The target was the BTB domain of mouse Kelch-like protein 22, a substrate adaptor of a cullin-3 ubiquitin ligase. Its binding site combined a helical surface with neighboring strands and loops.

Target sequence: FDVVLVVEGKHIEAHRILLAASCDYFRGMFAGGLKEMEQEEVLIHGVSYNAMCQILHFIYTSELELSL

Starting antibody Fv: VH: QVQLVQSGAEVKKPGASVKVSCKASGYTLTMYAIHWVRQAPGQGLEWMGWINPDFGSTNYAQKVQGRVTMTADTSTSTAYMDLRSLRSDDTAVYYCARGIPNGELDVWGQGTTVTVSS VL: DIVMTQTPLSLSVTPGQPASISCKSSQSVLFKKNLNVLYWYLQKPGQPPQLLIYEASKRASGVPDRFSGSGSGTDFTLKISRVEAEDVGIYYCMQALQDPFTFGQGTKVEIK

Predicted complex (target, then binder):
């Protein structure tokens, strides 16, 4: 992983490129600026923690299915 | 150029509802949250909540919780704020604003005056 | 909720003179080591608010360099080095560390 999302004070580890490829919201967040593979913590408004967990679960399980 | 254009002024009676529209242009609506902020006459700014148009998620200020619904129609690039059970102290200018993830409100609509009077 | 307190609430300034506005939060708005989640907006007469300063100290695009923001944690200041007629309006600070977003009461800046 290369980013930590901080949502309602809780931390979620993720991959910028996977998120940006999957959703317009993450593309807007990470567009035009991803530099090197360094870990950053990003404060997130606009998604609740529970919603974010559901979204990420969907994204990452869909990526696993594609690679199998 | 990024722009948010709101619907026109409304006059309502107590107990009615109002639905304000906020049309986005110059960017993809689903890339950013839309916040709603109101301003009563001669008063300061009061945050009402946000909607994420990509995911449909919302968070509302406690003061309007239960009376407000925020929605988005991505096919028309338009966000909406519906406020129900209006009272006289809901008289205000209502603004929509585009929010980036860390909370910056970088682009604001022109405002919609809602007057609630008997 | 984080309470934001601005002082003064009204400021009458001779053109060309400096102005300073204080914003204090009831708790820290610092995210991690260096991101103060604190914004300044100007609402000119008859207009919506417009962003002046983001992250406590960074000028938004097109904002003249006579505007500067400073501070950290709970104490923040907006300075205008030389007030011009176009700077008239109400200035608001806002925190976005947590929901609900909260604004200061506003500081009305006038030319005398």
């Amino acid at each position: 992983f290369d980013v930590v999302l901080v949502v309602e004070g809780k931390h979620i580890e993720a991959h910028r490129i996977l998120l940006a490829a999957s959703c317009d919201y993450f593309r807007g967040m990470f567009a035009g600026g991803l530099k090197e593979m360094e870990q950053e913590e990003v404060l997130i408004h606009g998604v609740s923690y529970n919603a974010m967990c559901q979204i990420l679960h969907f994204i990452y399980t869909s990526e696993l299915e594609l690679s199998l | 150029q990024v722009q948010l254009v709101q619907s026109g002024a409304e006059v309502k009676k107590p107990g009615a509802s109002v639905k304000v529209s906020c049309k986005a242009s110059g960017y993809t609506l689903t890339m950013y949250a839309i916040h709603w902020v109101r301003q009563a006459p001669g008063q300061g700014l009061e945050w009402m909540g946000w909607i994420n148009p990509d995911f449909g998620s919302t968070n509302y200020a406690q003061k309007v919780q239960g009376r407000v619904t925020m929605t988005a129609d991505t096919s028309t690039s338009t966000a909406y704020m519906d406020l129900r059970s209006l009272r006289s102290d809901d008289t205000a200018v209502y603004y929509c604003a585009r929010g980036i993830p860390n909370g910056e409100l970088d682009v604001w609509g022109q405002g919609t005056t809602v007057t609630v009077s008997s | 909720d984080i309470v934001m307190t601005q002082t003064p609430l009204s400021l009458s300034v001779t053109p060309g003179q400096p102005a300073s506005i204080s914003c204090k939060s009831s708790q820290s708005v610092l995210f991690k080591k260096n991101l103060n989640v604190l914004y300044w907006y100007l609402q000119k007469p008859g207009q919506p608010p417009q962003l002046l300063i983001y992250e406590a100290s960074k000028r938004a695009s097109g904002v003249p360099d006579r505007f500067s923001g400073s501070g950290s944690g709970t104490d923040f200041t907006l300075k205008i080095s030389r007030v011009e007629a176009e700077d008239v309006g109400i200035y608001y600070c806002m925190q976005a560390l947590q929901d609900p977003f909260t604004f200061g009461q506003g500081t009305k800046v006038e030319i005398k």

Residues were numbered sequentially along each chain, without an antibody numbering scheme. All structures and effects were computed rather than measured, and each effect reflected how a structure prediction model rated the interface.

In the starting model, heavy-chain Thr30, Met31 and Asp54 gathered around target Asp24, while heavy-chain Phe55 lay against target Cys23, Tyr25, Phe26, Val47 and Ile55. CDR-H2, CDR-H3 and CDR-L3 met the target loop from His45 to Val47, and CDR-L1 covered the strands. Each mutation was made on the template, meaning the best design so far.

The first design, light-chain Ala96Gly in CDR-L3, was predicted to be neutral and was not kept. Both residues hydrogen-bonded to target His45 through their backbone, which suggested that the methyl group was dispensable. Heavy-chain Pro101 gained a contact with target Met37, to no evident advantage.

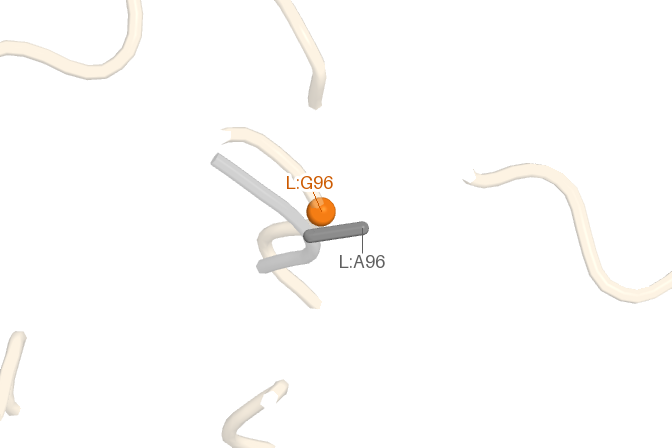
Light-chain Ala96Gly, with the old side chain in gray and the new one in orange; target residues, blue in the close-ups, were too distant to be drawn here. Dashes in these pictures mark polar contacts in a single prediction; only those that persist from model to model count as bonds in the text.

Heavy-chain Trp50Tyr, in CDR-H2, was neither favored nor disfavored by the calculation. Tryptophan had rested against target Gly46 and Val47. Tyrosine kept the Gly46 contact and hydrogen-bonded to the Val47 backbone, so its hydroxyl may have compensated for the smaller ring. The template retained tryptophan.

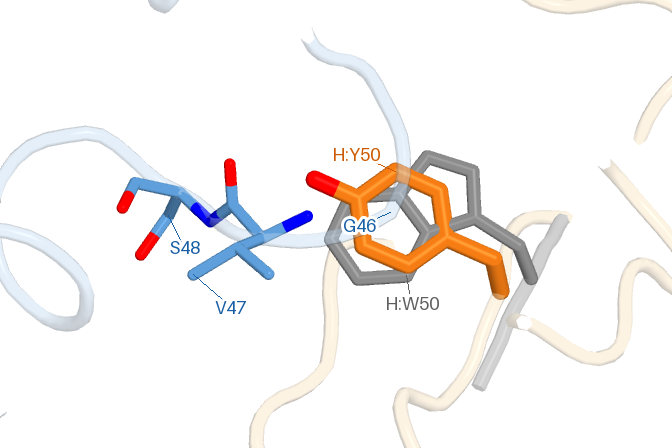
Heavy-chain Trp50Tyr beside target Gly46, Val47 and Ser48.

Heavy-chain Asp54Leu, also in CDR-H2, was predicted to be deleterious and was dropped. Despite lying near the like charge of target Asp24, the aspartate had hydrogen-bonded to the backbone of target Asp24 and Tyr25. A leucine side chain cannot make such bonds, a plausible cause of the decline. However, the variant could not be placed reliably on the target, so its contacts remained unknown.

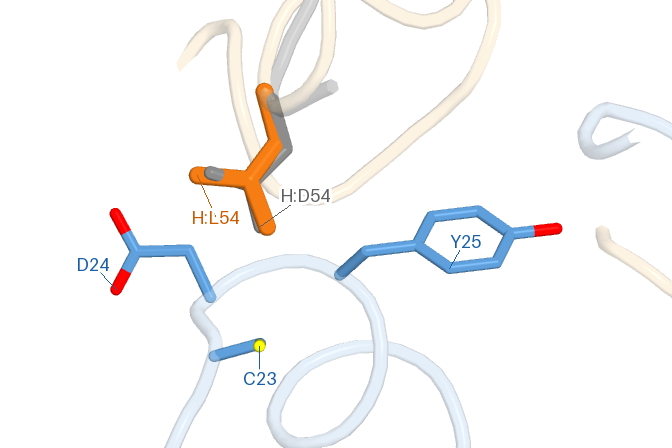
Heavy-chain Asp54Leu laid onto the earlier design's pose, with target Cys23, Asp24 and Tyr25.

Heavy-chain Ser57Asn, further along CDR-H2, was favored by the calculation. Serine had only grazed target Gly46 and Val47, whereas asparagine packed against target Ala51 in a helix. The longer polar side chain probably reached surface that serine had left uncovered. This design became the template.

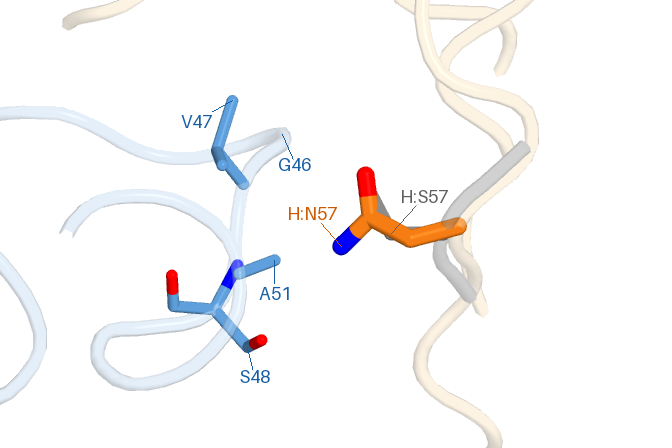
Heavy-chain Ser57Asn with target Gly46, Val47, Ser48 and Ala51.

Light-chain Glu55Arg, in CDR-L2, was disfavored and was not carried forward. Glutamate had made marginal contact with target Lys35, and arginine instead lay against target Glu36 in a salt bridge. Elsewhere, heavy-chain Glu104 lost a salt bridge to target Lys35, heavy-chain Pro101 lost contact with target Ile44, and light-chain Asp99 lost its hydrogen bond to target His45. These losses apparently outweighed the new charge pair.

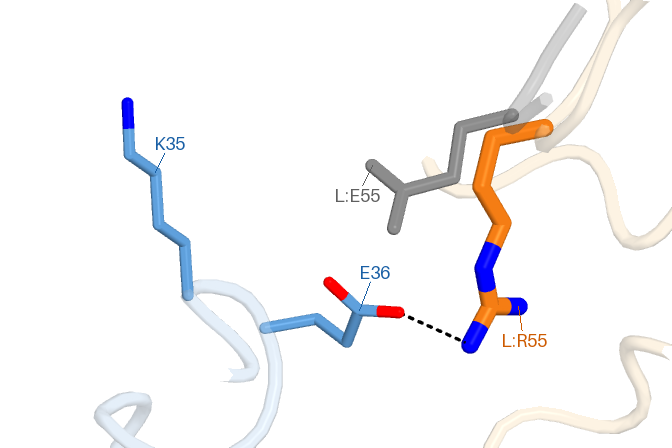
Light-chain Glu55Arg near target Lys35 and Glu36.

Heavy-chain Trp50Gln was predicted to be deleterious, so tryptophan stayed. Glutamine touched target His45 and Gly46 in place of Gly46 and Val47. Heavy-chain Asn52 lost its hydrogen bond to the target Gly46 backbone. Heavy-chain Pro101 gained contact with target Tyr25 but gave up target Ile44 and its backbone bond to target His45. Since tyrosine had been tolerated, an aromatic ring here may have helped hold the target loop in position for neighboring bonds.

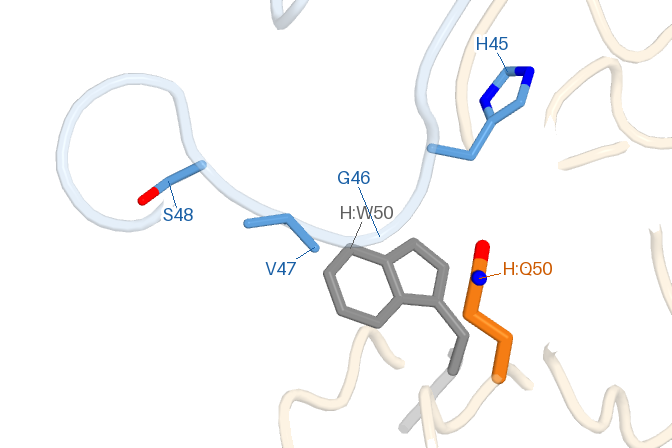
Heavy-chain Trp50Gln along the target loop from His45 to Ser48.

Light-chain Asp99Glu, in CDR-L3, was predicted to be beneficial. Glutamate preserved the hydrogen bond to target His45 and also packed against that residue, while heavy-chain Pro101 gained contact with target Tyr25. The extra methylene likely allowed a closer fit with the same charge. The mutation joined heavy-chain Asn57 in the template.

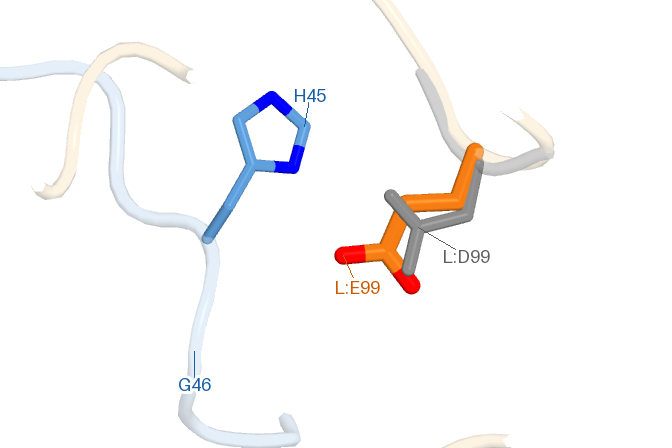
Light-chain Asp99Glu with target His45 and Gly46.

Heavy-chain Asp54Lys was disfavored by the calculation and set aside. Lysine replaced the like-charge pairing with a salt bridge to target Asp24, but the hydrogen bonds to the backbone of target Asp24 and Tyr25 disappeared. Heavy-chain Thr30 and Met31 also stopped packing against target Asp24, and the methionine lost target Arg27. Accepting hydrogen bonds from the backbone seemed to matter more than matching the nearby charge.

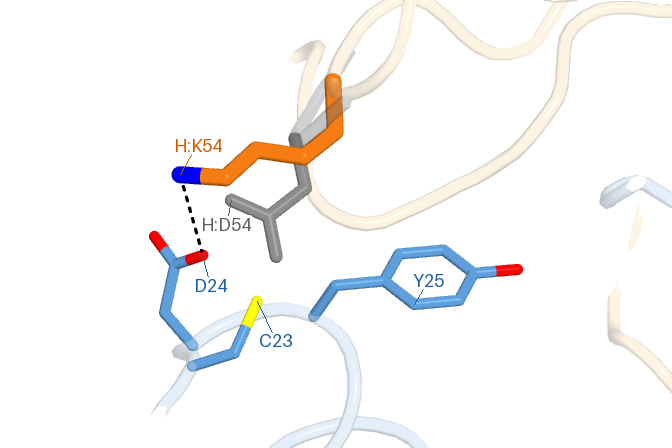
Heavy-chain Asp54Lys beside target Cys23, Asp24 and Tyr25.

Heavy-chain Tyr32Phe, in CDR-H1, was predicted to be neutral, leaving the template unchanged. Either ring only brushed target Tyr25, so the hydroxyl appeared to contribute little. Heavy-chain Pro101 lost its own contact with that target residue at no clear cost.

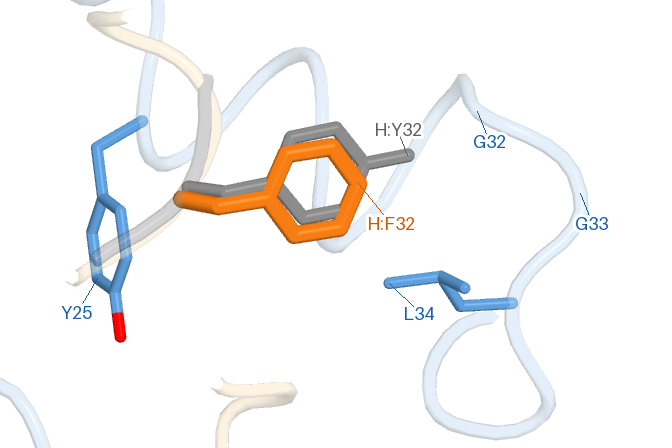
Heavy-chain Tyr32Phe with target Tyr25, Gly32, Gly33 and Leu34.

For heavy-chain Pro101Ala, in CDR-H3, the prediction was also neutral. Proline had packed against target Tyr25, Met29 and Ile44, and of these alanine reached only Met29. The backbone-to-backbone hydrogen bond with target His45 survived, which perhaps explained the tolerance. Proline remained in the template.

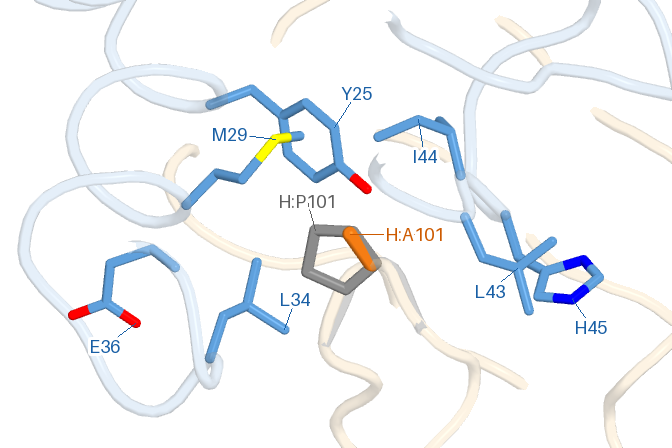
Heavy-chain Pro101Ala among target residues including Tyr25, Met29, Ile44 and His45.

Heavy-chain Asp54Phe was strongly disfavored and was discarded. Where aspartate had bonded to the target backbone, phenylalanine found no stable contact. Packing was also lost between heavy-chain Thr30 and target Asp24, heavy-chain Met31 and target Arg27, and heavy-chain Phe55 and target Phe26. Like leucine and lysine, phenylalanine lacked a side-chain hydrogen bond acceptor, and its bulk may have further disturbed its neighbors.

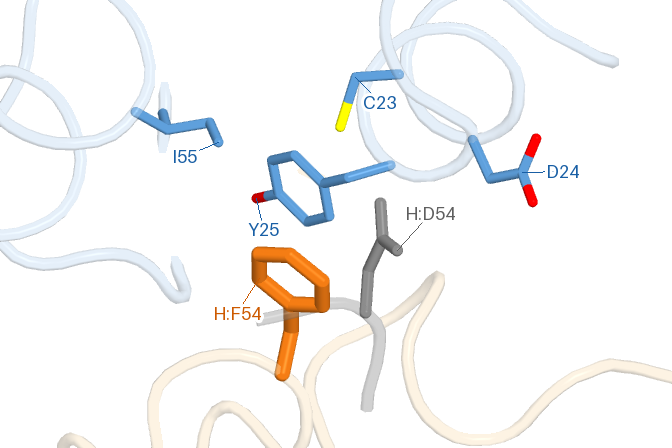
Heavy-chain Asp54Phe with target Cys23, Asp24, Tyr25 and Ile55.

Heavy-chain Glu104Arg, in CDR-H3, was favored by the calculation and entered the template. In the preceding template, glutamate had no consistent target contact, whereas arginine formed a salt bridge with target Glu36. Heavy-chain Pro101 and Asn102 gained packing against target Met37, as did light-chain framework residue Tyr54 against target Glu36. In exchange, heavy-chain Pro101 lost target Tyr25 and light-chain Phe31 lost target Glu41. Light-chain Arg55 had reached the same glutamate and been disfavored, so the value of this salt bridge probably depended on where it came from and what shifted around it.

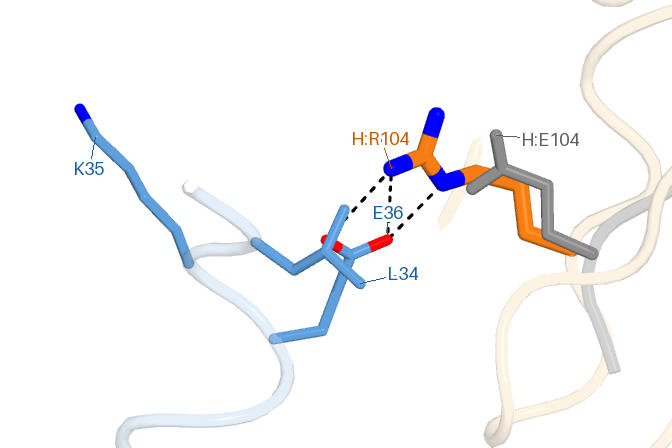
Heavy-chain Glu104Arg near target Leu34, Lys35 and Glu36.

Heavy-chain Pro101Ala, repeated on this new template, was predicted to be strongly deleterious and was not kept. Proline had contacted target Met29 and Met37 and bonded to the target His45 backbone. Alanine lay against target Glu36 and Met37, losing both Met29 and the backbone bond. Heavy-chain Asn102 and light-chain Tyr54 lost contact with target Glu36, although heavy-chain Tyr32 gained a hydrogen bond to the target Gly28 backbone. Only heavy-chain Glu104Arg distinguished this design from the earlier, neutral one. Proline's rigidity may therefore have become important once arginine tied the loop to another part of the target.

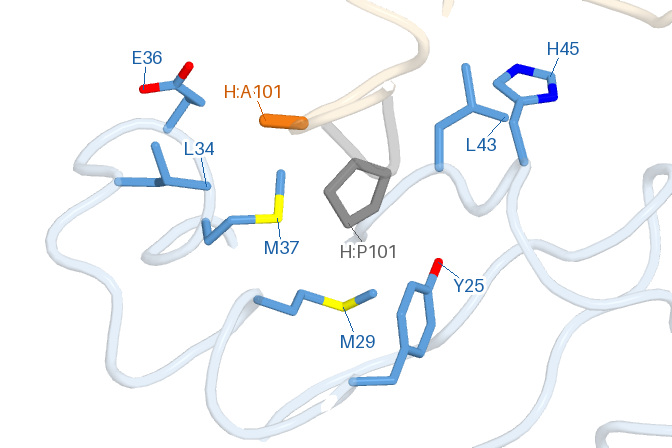
Heavy-chain Pro101Ala among target residues including Met29, Glu36, Met37 and His45.

Heavy-chain Ile100Thr, in CDR-H3, made no appreciable difference in the calculation. Isoleucine had packed against target Leu34, while the smaller, more polar threonine only skimmed target Leu34 and Tyr25. Light-chain Tyr54 lost target Glu36, but heavy-chain Asn102 gained a hydrogen bond to the target Leu43 backbone and light-chain Phe31 regained target Glu41. The changes seemingly balanced, and the template kept isoleucine.

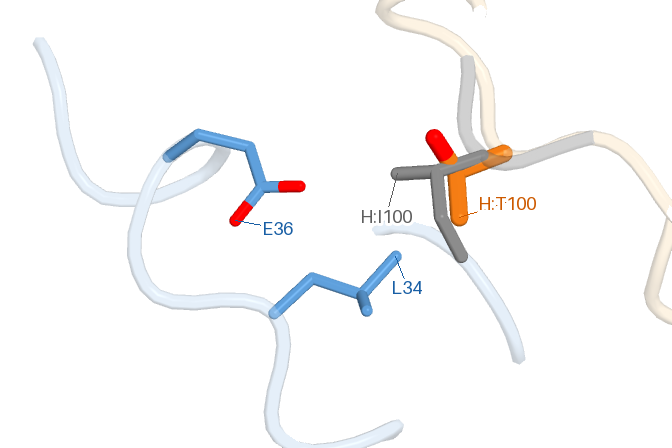
Heavy-chain Ile100Thr with target Leu34 and Glu36.

Light-chain Phe101Tyr, in CDR-L3, was strongly disfavored by the calculation and was dropped. Both rings rested against target His45, but with tyrosine present, light-chain Glu99 no longer packed against that histidine. The added hydroxyl may have crowded the site, though the contacts did not explain so large an effect.

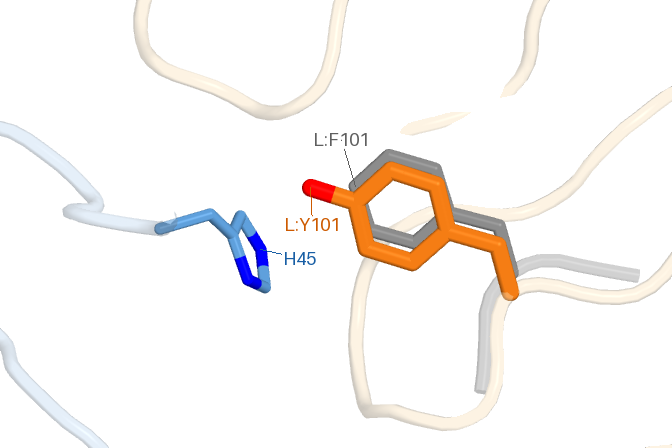
Light-chain Phe101Tyr beside target His45.

The best design overall carried heavy-chain Ser57Asn, light-chain Asp99Glu and heavy-chain Glu104Arg. The calculation strongly favored it over the starting antibody, and its interface was predicted with confidence.

Final sequence: VH: QVQLVQSGAEVKKPGASVKVSCKASGYTLTMYAIHWVRQAPGQGLEWMGWINPDFGNTNYAQKVQGRVTMTADTSTSTAYMDLRSLRSDDTAVYYCARGIPNGRLDVWGQGTTVTVSS VL: DIVMTQTPLSLSVTPGQPASISCKSSQSVLFKKNLNVLYWYLQKPGQPPQLLIYEASKRASGVPDRFSGSGSGTDFTLKISRVEAEDVGIYYCMQALQEPFTFGQGTKVEIK

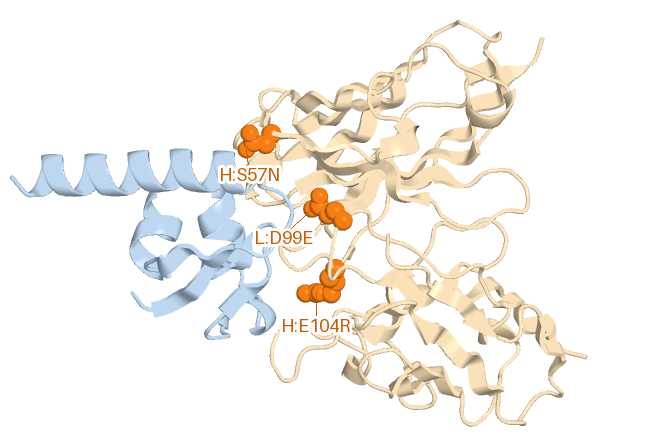
The final complex, with the target in pale blue, the antibody in pale orange and the side chains that differed from the start as orange spheres.

Taken together, the predictions favored a binder that closely surrounded target His45 and its loop. This meant glutamate at light-chain 99, phenylalanine at light-chain 101, an aromatic ring at heavy-chain 50 and a backbone hydrogen bond from heavy-chain 101, with asparagine at heavy-chain 57 nearby. At target Asp24 and Tyr25, they favored aspartate at heavy-chain 54, a small acceptor for the target backbone. At target Glu36, they favored arginine at heavy-chain 104, accompanied by proline at heavy-chain 101. The hydrophobic contacts of heavy-chain Phe55 and the salt bridge from light-chain Lys32 to target Glu41 appeared in both the starting and final models, but were never tested by mutation.

The predictions tolerated the modest changes tried at heavy-chain 32 and 100 and light-chain 96. They disfavored hydrophobic or positive residues at heavy-chain 54, glutamine at heavy-chain 50, arginine at light-chain 55, tyrosine at light-chain 101, and alanine at heavy-chain 101 once heavy-chain Arg104 was present. New salt bridges were disfavored when they came at the expense of established hydrogen bonds.